Biochemist: This site on an Actinomycetes quinone reductase is mostly loops, mixing greasy side chains with exposed backbone and charged groups. A binder has to cover the former while satisfying the latter.

The target is MTTIGIIIGSTRPGRNGEGVARWVRELAVAHAGDAADFELVDLLDYRLPLLDEPIPAARADGTQPHTRHWAERIAACDAFVIVTPEYNTTAPSSLTNAIDYLLREWAGKPVGYVGYGIYGAVMAIHKLRAQAGVLRMADIGPQVALTLAEDFVNFSEFRPREFQAGRLRELLDELLAWERALVSLRTEAGAAS

The starting design, a 63-residue minibinder, is GETILERHFRTVEENPEGAHEAYIVFFDDARHNLPAAQVRELRESMARRFPDDPEILDILEES

A model of the two together, with the target as the first chain:
């Protein structure tokens, strides 16, 4: 069964990202639960220090227990949805640090983005898309931008506008289509035809 | 027109029952993304509205 990791990019207590990620998972299960397992991947659970591997991931697998635990989680996912806020035009440092820990575990996998915040995290996601290219991931075109003013009732209750569900379904459909295409490349022996 | 901070202040004024949560949700993003003068104004508003609230005080001390 295909496994889609829904990464919760913020690690701060009381963060908005957990509620957004739960909405993503609920809609994904309702929309495509027969095609994939949708699993929350909460960075808080992995407690990654600032990157402490002495050898770059491009040259060797990590040796630290926290790196191996994180690597096993990412390796078990076939595709990703990253749920992220924006901090000064970029993603949270905890998220970029977690991404930087690994290389081969990301490669050949599609990724979609769900942003939230005052500006819908659009600049943070722009920067994450550039990083995805270096990681040899396929960042998919559809994106969800949730705003505090329009997708939260009275700036308090997360209640996304109805069209946001439609955008998320479009994102999920494209993510799964890309995953089907890319899994063929990952499972081949690497031999040219 | 109305800035996002002005809209937030109007919202909490018009919806006092939800003001506590509205400040927390908004501040979590705004402290990273709005100009310093607006963030300072928001912090002062939170402290004034909820002067003895432990959750608000903890949040304001973190930032």
């Amino acid at each position: 069964m295909t496994t889609i990791g829904i990464i919760i990019g913020s690690t701060r207590p009381g963060r908005n990202g957990e509620g957004v990620a739960r909405w993503v998972r609920e809609l994904a299960v309702a929309h495509a639960g027969d095609a994939a397992d949708f699993e929350l991947v909460d960075l808080l659970d992995y407690r990654l220090p600032l990157l402490d591997e002495p050898i770059p991931a491009a040259r060797a697998d990590g040796t630290q227990p926290h790196t191996r635990h994180w690597a096993e989680r990412i390796a078990a996912c076939d595709a990703f949805v990253i749920v992220t806020p924006e901090y000064n035009t970029t993603a949270p440092s905890s998220l970029t640090n977690a991404i930087d820990y690994l290389l081969r575990e990301w490669a050949g996998k599609p990724v979609g983005y769900v942003g939230y915040g005052i500006y819908g995290a659009v600049m943070a996601i722009h920067k994450l898309r550039a990083q995805a290219g270096v990681l040899r991931m396929a960042d998919i075109g559809p994106q969800v931008a949730l705003t505090l003013a329009e997708d939260f009732v009275n700036f308090s209750e997360f209640r996304p506008r109805e069209f946001q569900a439609g955008r998320l379904r479009e994102l999920l459909d494209e993510l799964l289509a890309w995953e089907r295409a890319l899994v063929s490349l990952r499972t081949e022996a690497g031999a040219a035809s | 027109g109305e800035t996002i901070l002005e809209r937030h202040f109007r919202t909490v004024e018009e919806n006092p029952e939800g003001a506590h949560e509205a400040y927390i949700v908004f501040f979590d993003d705004a402290r990273h993304n709005l100009p310093a003068a607006q963030v300072r104004e928001l912090r002062e508003s939170m402290a004034r509205r909820f002067p003895d609230d432990p959750e608000i005080l903890d949040i304001l001390e973190e930032s």

Structural biologist: All structures and binding outcomes here are computed, not measured. Each step is compared with the reference, the best design so far.

Biochemist: Is V25W, in the binder's second helix, favourable or unfavourable for binding?

Structural biologist: Unfavourable, by prediction. Val25 lies against the target's Phe152, Phe155 and Ser156, with a backbone hydrogen bond to Asn16. Tryptophan reaches the target's Arg15 but loses that bond and the Phe155 contact, suggesting it is too bulky. Valine stays.

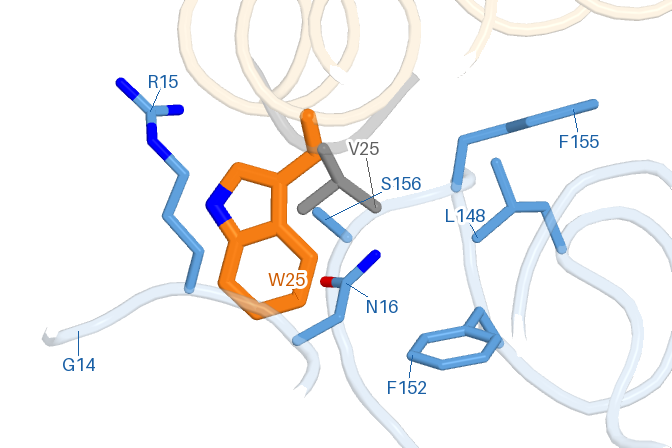
V25W near the target's Asn16, Phe152 and Phe155, with the old side chain gray, the new one orange and target residues blue. These views use one predicted model apiece and draw its polar contacts as dashes; the description keeps to bonds found in a majority of the models.

Biochemist: What does N33G do to affinity?

Structural biologist: Reduces it sharply in the prediction. Asn33, ending the second helix, hydrogen-bonds to the backbone of the target's Glu86 and Asn88 and rests against Tyr119. With glycine, no reliable complex emerges, probably because the anchoring amide is gone. Asparagine stays.

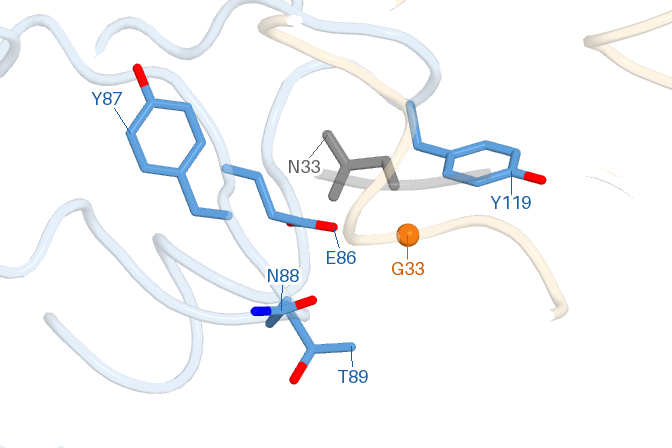
N33G beside the target's Glu86, Asn88 and Tyr119.

Biochemist: What is A30Y likely to do to binding?

Structural biologist: Likely diminish it greatly. Ala30, in the second helix, only grazes the target's Ile118, and the tyrosine variant cannot be placed with confidence. There may be no room for a ring, so alanine remains.

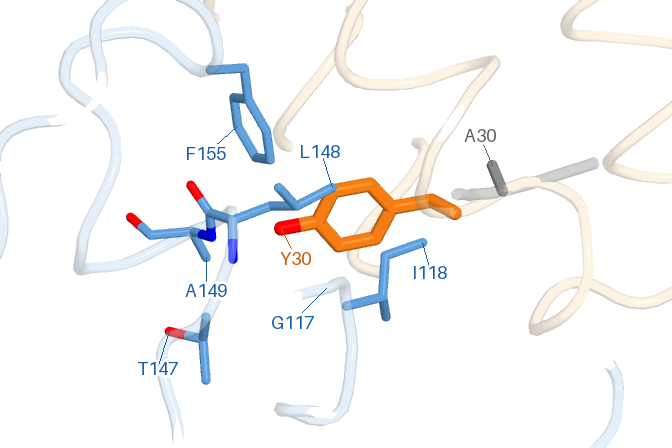
A30Y laid onto the earlier design's pose, near the target's Ile118 and Leu148.

Biochemist: Should I worry that R7H and H8F together might wreck binding?

Structural biologist: No, they are predicted to enhance it, and this becomes the reference. Both first-helix positions touch the target's Phe155 before and after. His7 gives up arginine's salt bridge to the target's Glu150 and hydrogen bond to the Ala149 backbone. Phe8 may offer Phe155 a better hydrophobic partner, but neither substitution can be credited alone.

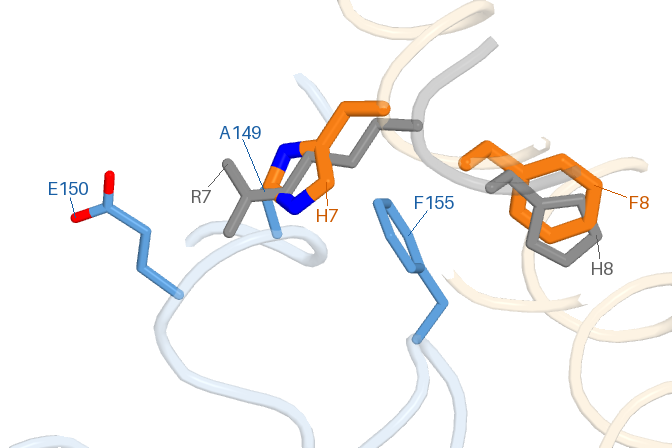
R7H and H8F with the target's Ala149, Glu150 and Phe155.

Biochemist: If the binder carried V25N, would binding get stronger?

Structural biologist: Yes, it is predicted to. Asn25 keeps valine's contact with the target's Ser156 and makes hydrogen bonds to Asn16 and the Phe155 backbone. A compact polar group seems to suit this spot better than valine or tryptophan. V25N joins the reference.

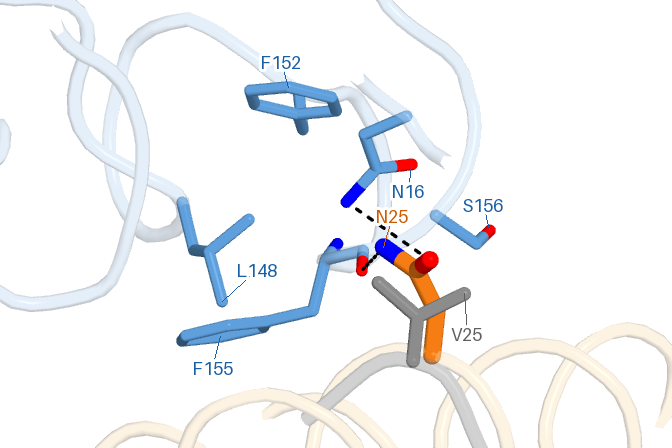
V25N among the target's Asn16, Phe155 and Ser156.

Biochemist: Is R31K favourable or unfavourable?

Structural biologist: Neither; it looks neutral in the model. Arg31, in the second helix, sits near the target's like-charged Arg12, while lysine makes no lasting contact. Any repulsion relieved seems minor, and arginine stays.

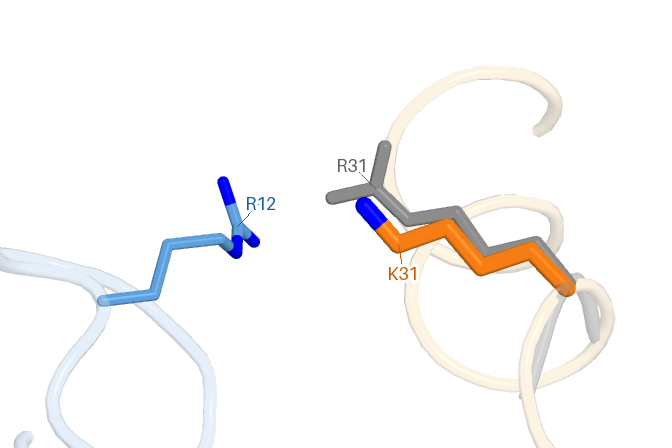
R31K near the target's Arg12.

Biochemist: What does F8L do to affinity?

Structural biologist: Reduces it, according to the prediction. Both side chains meet the target's Phe155, so the contacts alone don't explain the loss. A flat aromatic ring may fit against it better than branched leucine. Phe8 is retained.

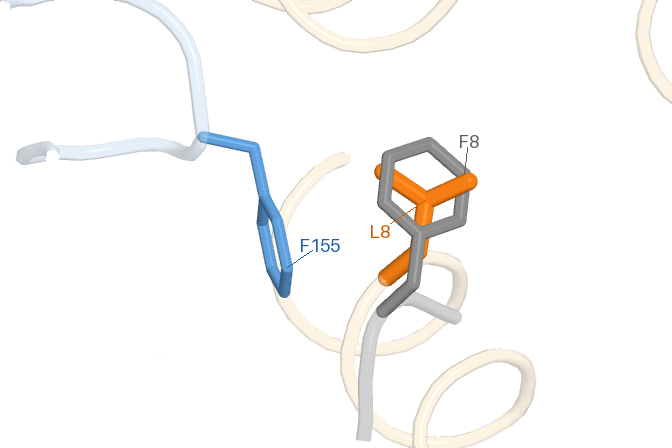
F8L beside the target's Phe155.

Biochemist: What is F26D likely to do?

Structural biologist: Likely weaken binding severely. Phe26, in the second helix, covers the target's Ile118 and Phe155, while aspartate yields no trustworthy bound structure. Replacing that ring with a charge between greasy side chains is presumably costly. Phenylalanine stays.

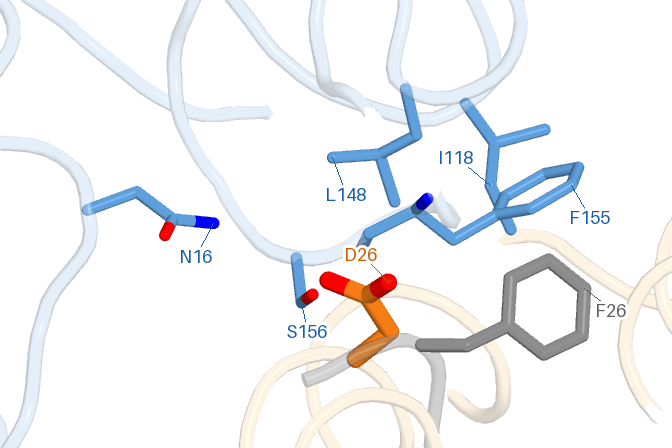
F26D laid onto the earlier design's pose, near the target's Ile118 and Phe155.

Biochemist: Should I fear for binding with H32Y?

Structural biologist: No, predicted binding seems unchanged. His32, late in the second helix, touches the target's Tyr87 and makes a backbone-to-backbone hydrogen bond with Asn88; its bond to Arg12 varies between models. Tyrosine keeps only the Tyr87 contact, and why that costs nothing is unclear. Histidine remains.

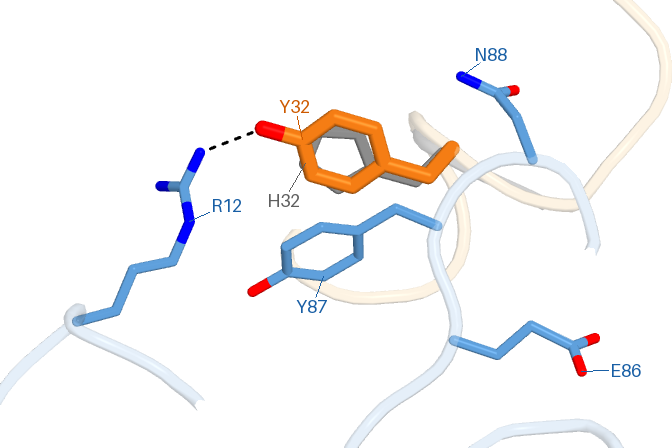
H32Y with the target's Arg12, Tyr87 and Asn88.

Biochemist: Would L34E make binding stronger?

Structural biologist: No, it is expected to weaken instead. Leu34, in the loop after the second helix, leans on the target's Ile118. Glutamate keeps that contact and adds a hydrogen bond to Tyr119, which may not repay the cost of stripping water from a charge. Leucine stays.

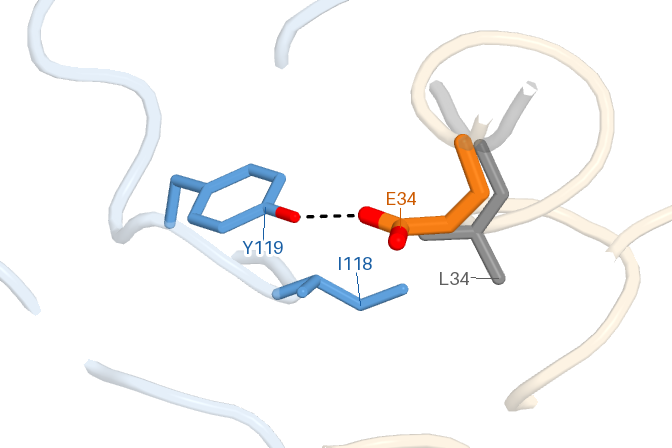
L34E beside the target's Ile118 and Tyr119.

Biochemist: Is G18T favourable or unfavourable?

Structural biologist: Favourable in the prediction, so it enters the reference. Gly18, early in the second helix, has no consistent target contact, and threonine only brushes the target's Asn154 and Ser156. The binder's Ala22 regains a contact with the target's Phe155 that it lost with R7H and H8F, while Asn25 loses its contact with Ser156. Replacing flexible glycine may steady the helix, but the contacts don't settle it.

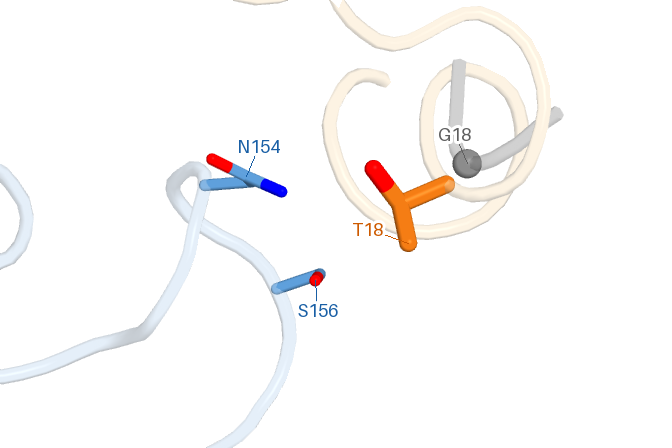
G18T near the target's Asn154 and Ser156.

Biochemist: What do F8W and H32V together do to affinity?

Structural biologist: Reduce it greatly, by prediction. In the reference, Phe8 meets the target's Phe155, and His32 meets Tyr87 and Asn88; the variant has no dependable placement. Tryptophan could be too large, or valine a poor stand-in for a ring, but their effects cannot be separated. Neither is kept.

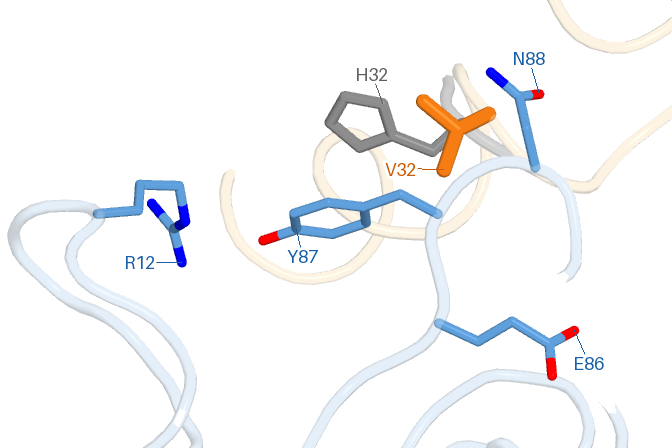
H32V near the target's Tyr87 and Asn88.

Biochemist: What is E21D likely to do to binding?

Structural biologist: Likely nothing. Glu21, in the second helix, rests against the target's Ser156, which the shorter aspartate scarcely reaches. That contact appears to contribute little, and glutamate stays.

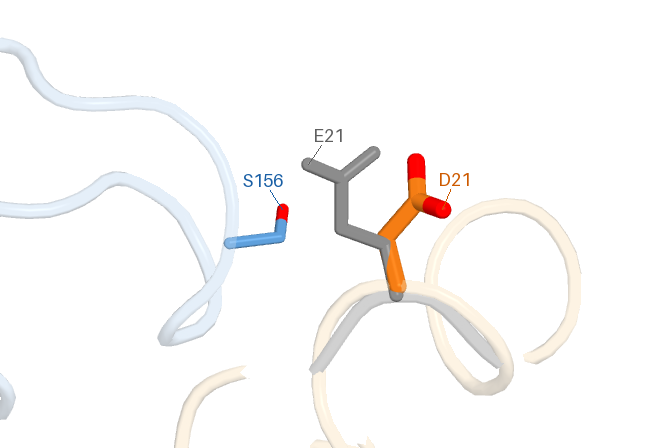
E21D beside the target's Ser156.

Biochemist: Should I worry about D29N?

Structural biologist: Yes, binding is predicted to worsen. Asp29, in the second helix, nestles against the target's Gly117, Ile118 and Leu148 and hydrogen-bonds to the Ile118 backbone. Asparagine loses that bond and the Gly117 contact. A carboxylate is probably the better acceptor for a backbone NH, so aspartate remains.

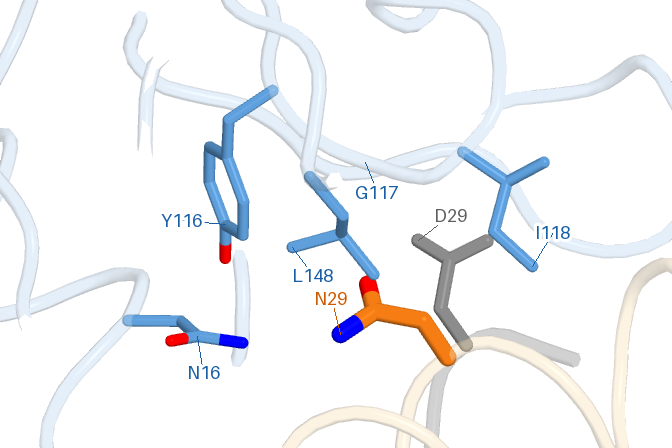
D29N among the target's Gly117, Ile118 and Leu148.

Biochemist: If the binder carried N15L, would binding get stronger?

Structural biologist: No, it is predicted to weaken drastically. Asn15, in the loop between the first two helices, touches and hydrogen-bonds to the target's Asn154. Leucine leaves no convincing complex, perhaps because it cannot make that bond or support the loop's shape. Asparagine stays.

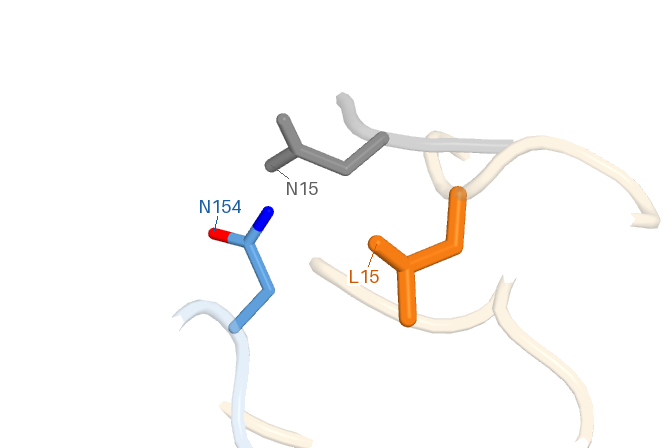
N15L laid onto the earlier design's pose, near the target's Asn154.

Biochemist: Which design is best overall?

Structural biologist: The one carrying R7H, H8F, G18T and V25N. It is predicted to bind far better than the start, with a confidently modelled interface.

Its sequence is GETILEHFFRTVEENPETAHEAYINFFDDARHNLPAAQVRELRESMARRFPDDPEILDILEES

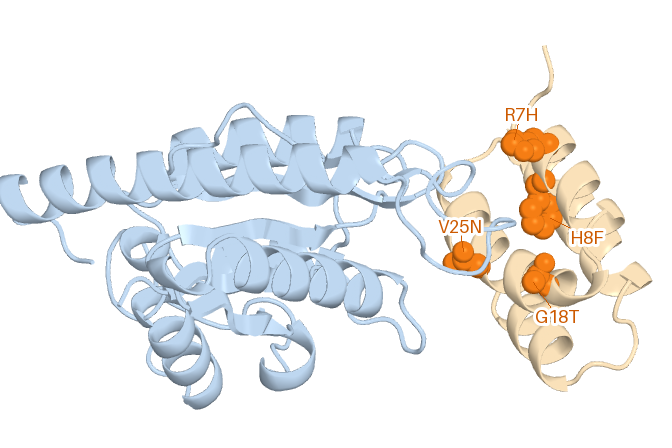
The final complex, with the target pale blue, the binder pale orange and side chains that differ from the start as orange spheres.

Biochemist: So what does this target want from a binder?

Structural biologist: The predictions favour hydrophobic cover for the target's Phe155 and Ile118, supplied by the binder's Phe8, Phe26 and Leu34. Around that, they favour short polar side chains: the binder's Asn25, Asp29 and Asn33 bonding to target backbone, and Asn15 pairing with the target's Asn154. Threonine is preferred to glycine at binder position 18, while positions 21, 31 and 32 tolerate the similar side chains tried.

They disfavour large rings at binder positions 25 and 30, negative charges at 26 and 34, leucine at 8, and losing the hydrogen bonds made by 15, 29 and 33.